How does a small protein grip a surface made largely of loops? This site, on ribosomal RNA small subunit methyltransferase D from Gammaproteobacteria, posed that problem with a mixture of backbone groups, a proline ring and charges of both signs. Polar groups like these are comfortable in water, and a binder that covers them has to offer something in return.

The target sequence was: MRGKRGGSRKLRIIGGSWRGRNLLFAECPAIRPTPDRVRETLFNWLQGTIRGARCLDLFAGSGALGLEALSRGAAQVDFVEQDRSSAQSIQQHLELLQAEGGRVQRGDALRFLGRVDLAAYDLIFLDPPFGKGVLEQVVAELQQATLAPELQLYIEVEKGLKTVPLPDGWEITRSGDAGQVRYLLAENRGV

The starting design, a 64-residue minibinder, was: MTIEEFAERMGIDAEHYLERVKRMAEAYGASPERGRAAFEEVLEEYPPSEVYGNLRKILEFILR

Predicted complex (target, then binder):
């Protein structure tokens, strides 16, 4: 828990309709921001599929991934965030940007997964806390669900993790490293 | 092959996959009908294993 008087952080939108916008949000010790370079690389990988996609930002934090997706033409983004002030910040940014297609769901990610129709999503961003078994629990929910054809998963994990949890038949299609984080896309290759 | 035959072979819902293609077409300023037609054209030229997981191929046809 960190107390900083007046502390704030900038979130830069890198591409799309809001390219170059800087958004302010209150610093939260629980949020691990995805670096600009990683977001740029990810959305280069997603060219051709991000426009019109229905996205779930399941551990939204500042909303950086979902906001970039909307800027790049995603049709919808559901942001799931348990922290009240972080969820409010995402909502305020959606209003400031006059964004269509963004919706903030305040609450626990695993509870949300248990209630939502996962077949409604084309892209899910998974940046859960490291070392607490949360990613494994998300994968277990995905394994039991009906999923959209062509669903892509974006996943951040600790660098050096021996086995990345994925649903059966899924494979990593893109990956990179940034500091102590490995980031990747996975897709269903299962036959 | 038809869209329905492709979906059966890949074990997926035809309507769900086609709606994904139509949304992609609209996002690029094409009609949903152009999206369907491009999908059918791709299925005439490529085997199912090269189409599944390759929405970009369909997009290439949409934009021709």
């Amino acid at each position: 828990m960190r107390g900083k008087r007046g502390g704030s952080r900038k979130l830069r939108i890198i591409g799309g309709s809001w390219r170059g916008r800087n958004l302010l949000f209150a610093e939260c010790p629980a949020i691990r921001p995805t670096p600009d370079r990683v977001r740029e690389t990810l959305f280069n990988w997603l060219q051709g599929t991000i426009r019109g996609a229905r996205c779930l930002d399941l551990f939204a934090g500042s909303g950086a991934l979902g906001l970039e997706a909307l800027s790049r033409g995603a049709a919808q983004v559901d942001f799931v965030e348990q922290d009240r002030s972080s969820a409010q910040s995402i909502q305020q940014h959606l209003e400031l940007l006059q964004a269509e297609g963004g919706r903030v769901q305040r609450g626990d990610a695993l509870r949300f997964l248990g209630r939502v129709d996962l077949a409604a999503y084309d892209l899910i961003f998974l940046d859960p806390p490291f070392g607490k078994g949360v990613l494994e629990q998300v994968v277990a929910e995905l394994q039991q669900a009906t999923l959209a054809p062509e669903l892509q998963l974006y996943i951040e994990v600790e660098k050096g993790l021996k086995t990345v949890p994925l649903p059966d038949g899924w494979e990593i299609t893109r990956s990179g490293d940034a500091g102590q984080v490995r980031y990747l896309l996975a897709e269903n290759r299962g036959v | 092959m038809t869209i329905e035959e492709f979906a059966e072979r890949m074990g997926i819902d035809a309507e769900h996959y086609l709606e994904r293609v139509k949304r992609m077409a609209e996002a690029y300023g094409a009609s949903p009908e152009r999206g369907r037609a491009a999908f059918e054209e791709v299925l005439e030229e490529y085997p199912p294993s090269e189409v599944y997981g390759n929405l970009r191929k369909i997009l290439e046809f949409i934009l021709r």

Every structure and outcome here came from computation, with no laboratory measurement behind it. Each candidate carried one binder mutation and was compared with the reference, the best design up to that point.

## Candidate 1: R56→N

R56→N, in the binder's fourth helix, was predicted to strengthen binding. The arginine had hydrogen-bonded to the backbone of target Q47, whereas the shorter asparagine only grazed target G48 and T49. Elsewhere, binder Y28 and Y52 gained hydrogen bonds to the target backbone at G48 and P149, respectively. The benefit may therefore have come from letting other residues settle against the target. This candidate became the reference.

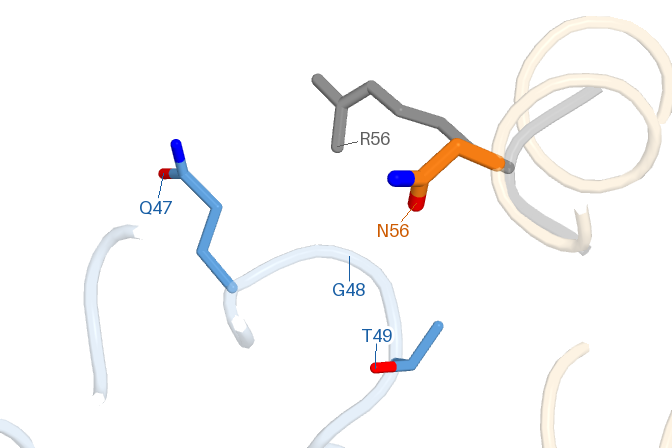
R56→N beside target Q47, G48 and T49, with the old side chain in gray, the new one in orange and target residues in blue. Here and below, any dashes link polar atoms that lie close in one sampled model; the discussion ignores those that don't recur across predictions.

## Candidate 2: R23→Y

With R23→Y, in the second helix, the design ranked far lower. The arginine had formed a salt bridge with target D122, hydrogen-bonded to the backbone of target G52, and packed against target R54 despite their like charges. The tyrosine variant could not be placed reliably on the target, plausibly because a neutral ring cannot replace that charge pairing.

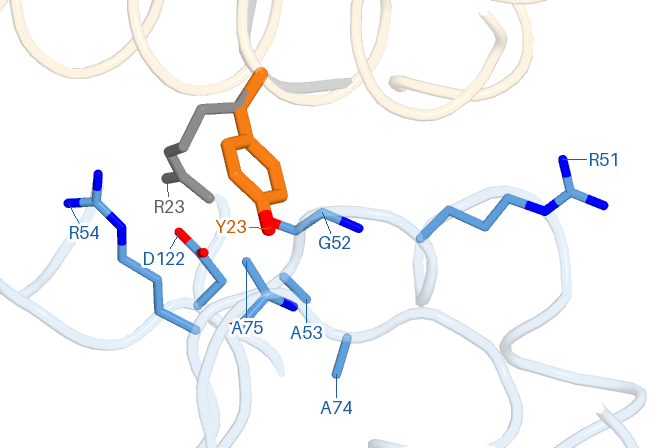
R23→Y laid onto the earlier design's pose, near target G52, R54 and D122.

## Candidate 3: R23→L

R23→L was expected to give a much weaker binder. Leucine suits a helix and avoids repelling target R54, but it has no polar group to offer G52 or D122. No dependable binding arrangement emerged, suggesting that those partners mattered more than relief from the repulsion.

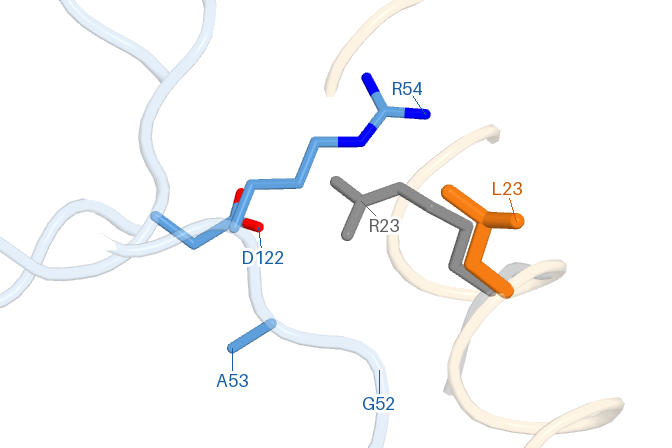
R23→L superimposed on the earlier design's pose, with target G52, R54 and D122.

## Candidate 4: R23→P

Putting in proline, R23→P, was predicted to weaken binding sharply, and the binder's position became uncertain. Proline removed the group that had reached target G52 and D122. It also tends to disrupt helices, although the results with tyrosine and leucine suggested that losing arginine was damaging enough.

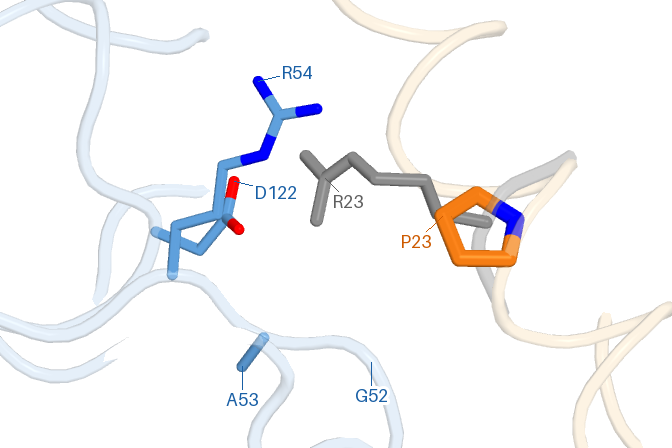
R23→P overlaid on the earlier design's pose, beside target G52, R54 and D122.

## Candidate 5: R20→K

R20→K, a turn earlier in the same helix, ranked far below the reference. This arginine had also packed against target D122 and formed a salt bridge with it, while hydrogen-bonding to the backbone of target T49. Lysine kept the charge, yet gave no convincing complex. Arginine's broad, flat guanidinium group can probably serve both partners in a way that lysine's compact amine cannot.

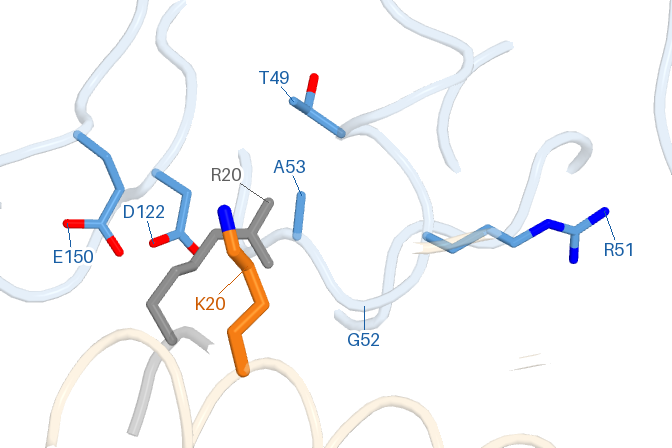
R20→K with target T49, D122 and neighboring residues.

## Candidate 6: R20→Q

The R20→Q candidate was expected to be a far weaker binder. Glutamine can donate hydrogen bonds, but it is shorter and cannot form a salt bridge with target D122. Again the docking was unreliable. Together with lysine, this suggested that neither charge nor hydrogen bonding alone was sufficient here.

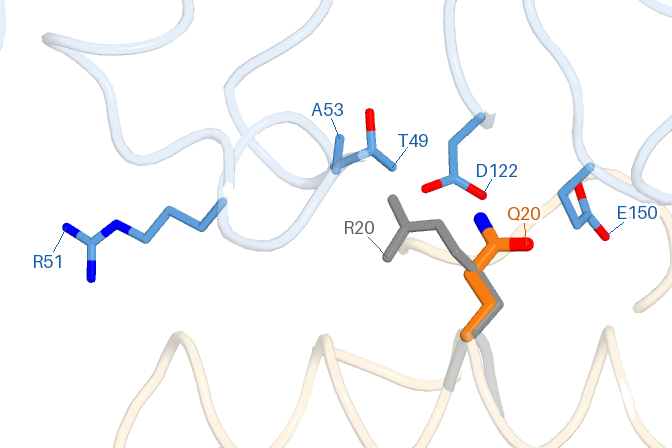
R20→Q laid onto the earlier design's pose, near target T49 and D122.

## Candidate 7: Y28→D

For Y28→D, farther along the second helix, predicted binding weakened greatly. In the reference, the tyrosine lay against target R51 and hydrogen-bonded to the backbone of target Q47 and G48. Aspartate might seem a natural partner for R51, but it yielded no trustworthy placement. It likely lacked both the reach and the packing surface of the ring.

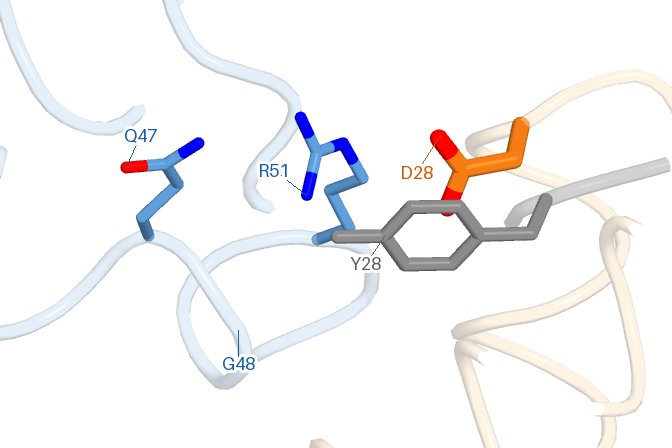
Y28→D alongside target Q47, G48 and R51.

## Candidate 8: Y28→R

Y28→R ranked lower, though the drop was smaller than with aspartate. Arginine preserved the hydrogen bond to target Q47 and the packing on R51, but lost the bond to G48 and brought positive charges together. Binder Y52 also lost its bond to the backbone of target P149. A long side chain could apparently do part of tyrosine's job, and the reference kept Y28.

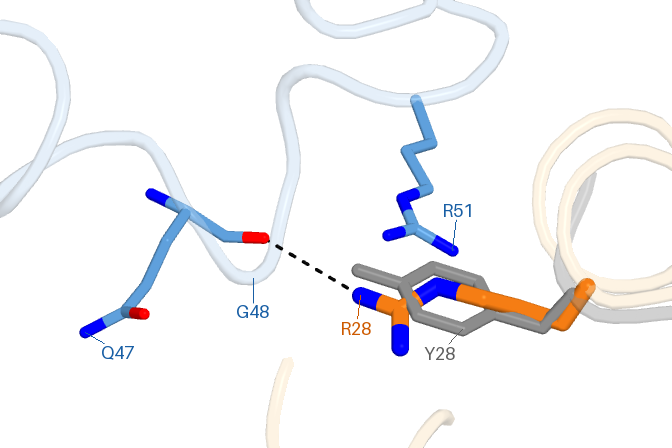
Y28→R next to target Q47, G48 and R51.

## Candidate 9: L55→R

L55→R, in the fourth helix, was predicted to weaken binding severely. The leucine had packed against target T49 and E150. Although arginine could in principle pair with E150, the variant found no well-defined position on the target. A long, charged side chain may have fitted poorly where a compact, nonpolar one had sat.

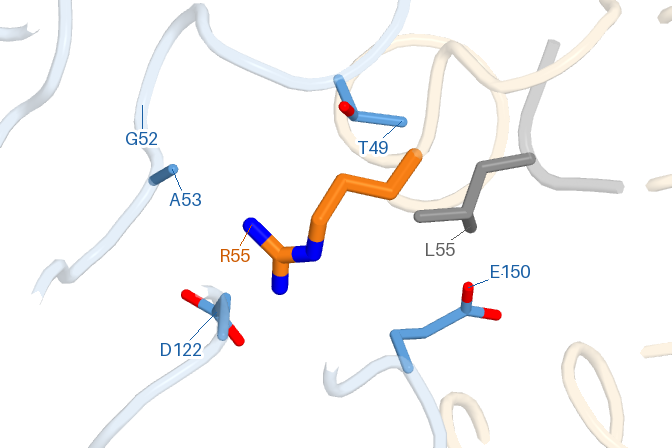
L55→R with target T49, E150 and surrounding residues.

## Candidate 10: H16→R

H16→R, in the second helix, was expected to make a stronger binder. Histidine in the reference packed on target P149, and arginine did the same. Meanwhile, binder Y52 exchanged its hydrogen bond to the P149 backbone for packing on target E150. These contacts did not clearly explain the gain. The candidate became the new reference, carrying both R56→N and H16→R.

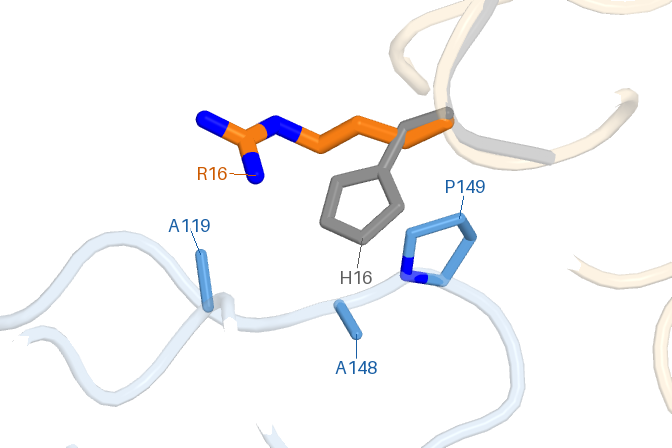
H16→R near target A119, A148 and P149.

## Candidate 11: L55→F

With L55→F, the design ranked much lower. Phenylalanine kept the position hydrophobic, but leucine's packing on target T49 and E150 gave way to an uncertain complex. The larger, rigid ring may have been too bulky for the space.

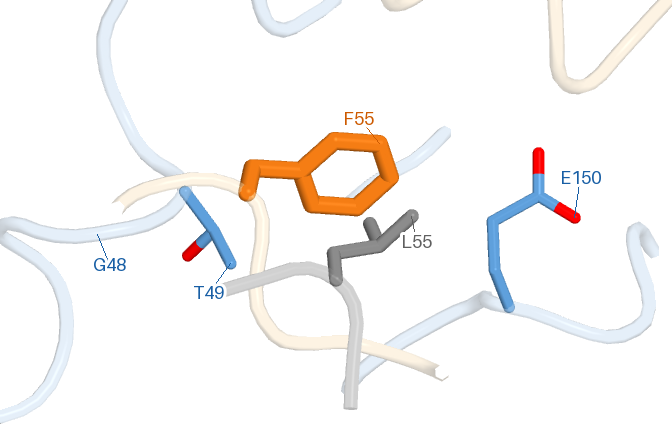
L55→F beside target G48, T49 and E150.

## Candidate 12: Y17→F

Removing a hydroxyl from the second helix through Y17→F was predicted to weaken binding. The ring still packed on target P149 and E150, but the hydrogen bond to E150 disappeared. Because the packing survived, that bond was the likeliest source of tyrosine's advantage. Y17 stayed.

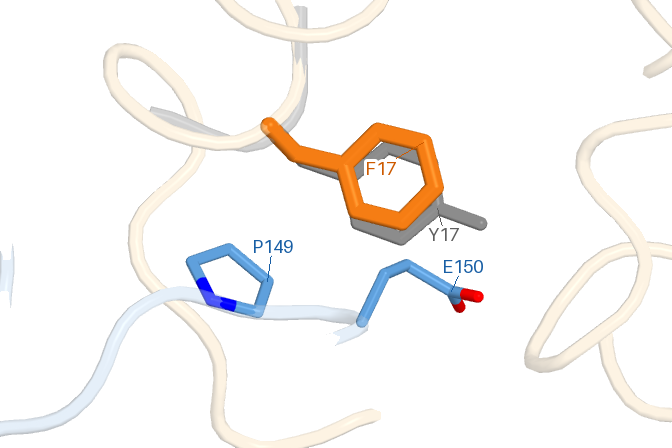
Y17→F against target P149 and E150.

## Candidate 13: R23→I

R23→I fell far down the ranking. Like leucine, isoleucine could supply neither the salt bridge to target D122 nor the hydrogen bond to G52, and its binding mode was unresolved. Different uncharged shapes had given the same result, pointing to arginine's polar tip as the missing ingredient.

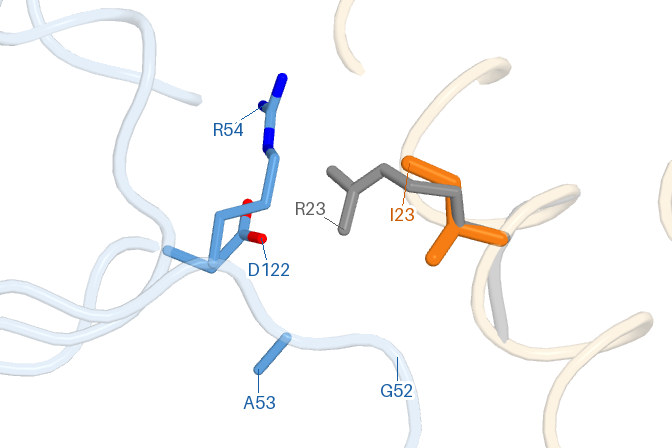
R23→I superimposed on the earlier design's pose, with target G52, R54 and D122.

## Candidate 14: L55→V

A much weaker binder was expected from L55→V, which also lacked a credible docked structure. Valine is shorter than leucine and less comfortable in a helix, so it may have fallen short of target T49 and E150. With both larger and smaller replacements faring badly, the position seemed to require a close fit.

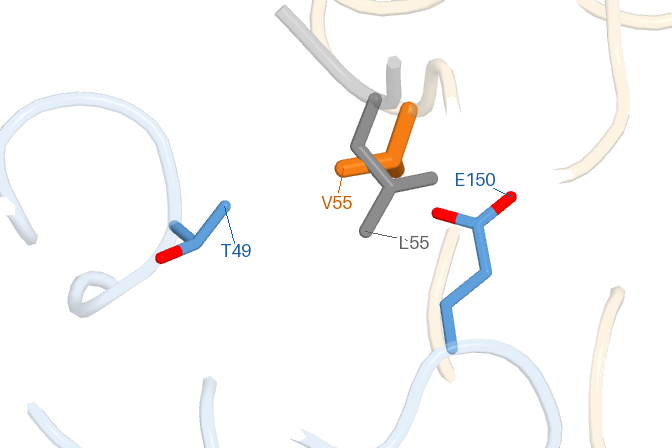
L55→V near target T49 and E150.

## Candidate 15: M10→E

M10→E, in the first helix, was predicted to weaken binding substantially. Methionine had only brushed target V191, and glutamate made no lasting target contact, while binder Y52 gained packing on target P149. Such small shifts did not account for the large loss. Methionine may have supported the binder's own fold, but that remained a guess.

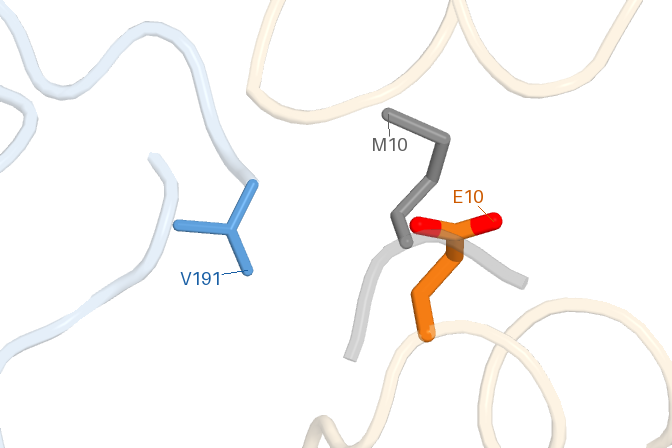
M10→E shown with target V191.

## The resulting design

The best design overall was candidate 10, combining R56→N and H16→R. It ranked far higher than the start, and its interface was predicted with confidence.

Its sequence was: MTIEEFAERMGIDAERYLERVKRMAEAYGASPERGRAAFEEVLEEYPPSEVYGNLNKILEFILR

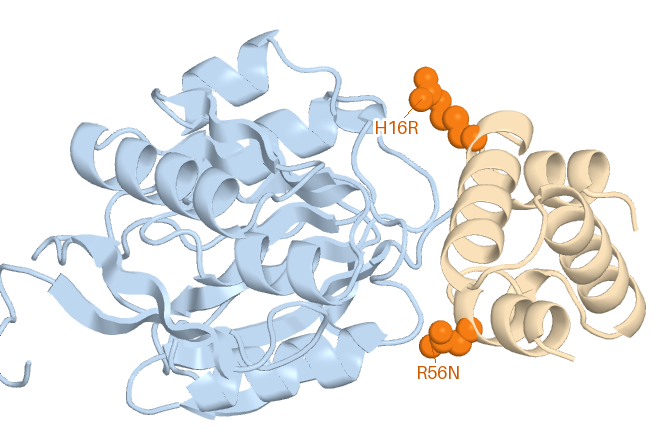
The whole final complex, with the target in pale blue, the binder in pale orange and the side chains that differ from the start as orange spheres.

So what did this target want? The predictions favored arginines at binder positions 20 and 23, each pairing with target D122 while hydrogen-bonding to the loop backbone. They favored tyrosines at 17 and 28, combining ring packing with hydrogen bonds, the former at target P149 and E150, the latter at target Q47, G48 and R51. At 55, they favored leucine's size and shape against target T49 and E150. Asparagine at 56 and arginine at 16 were also preferred, perhaps through indirect effects. Binder I12, A27, Y52, G53 and L59 made further contacts, and E19 formed a salt bridge with target R54, but none of these was varied.

The changes to avoid, by these predictions, were uncharged residues at 20 or 23, even lysine at 20, charges at 28, loss of the hydroxyl at 17, resizing the leucine at 55, and glutamate at 10.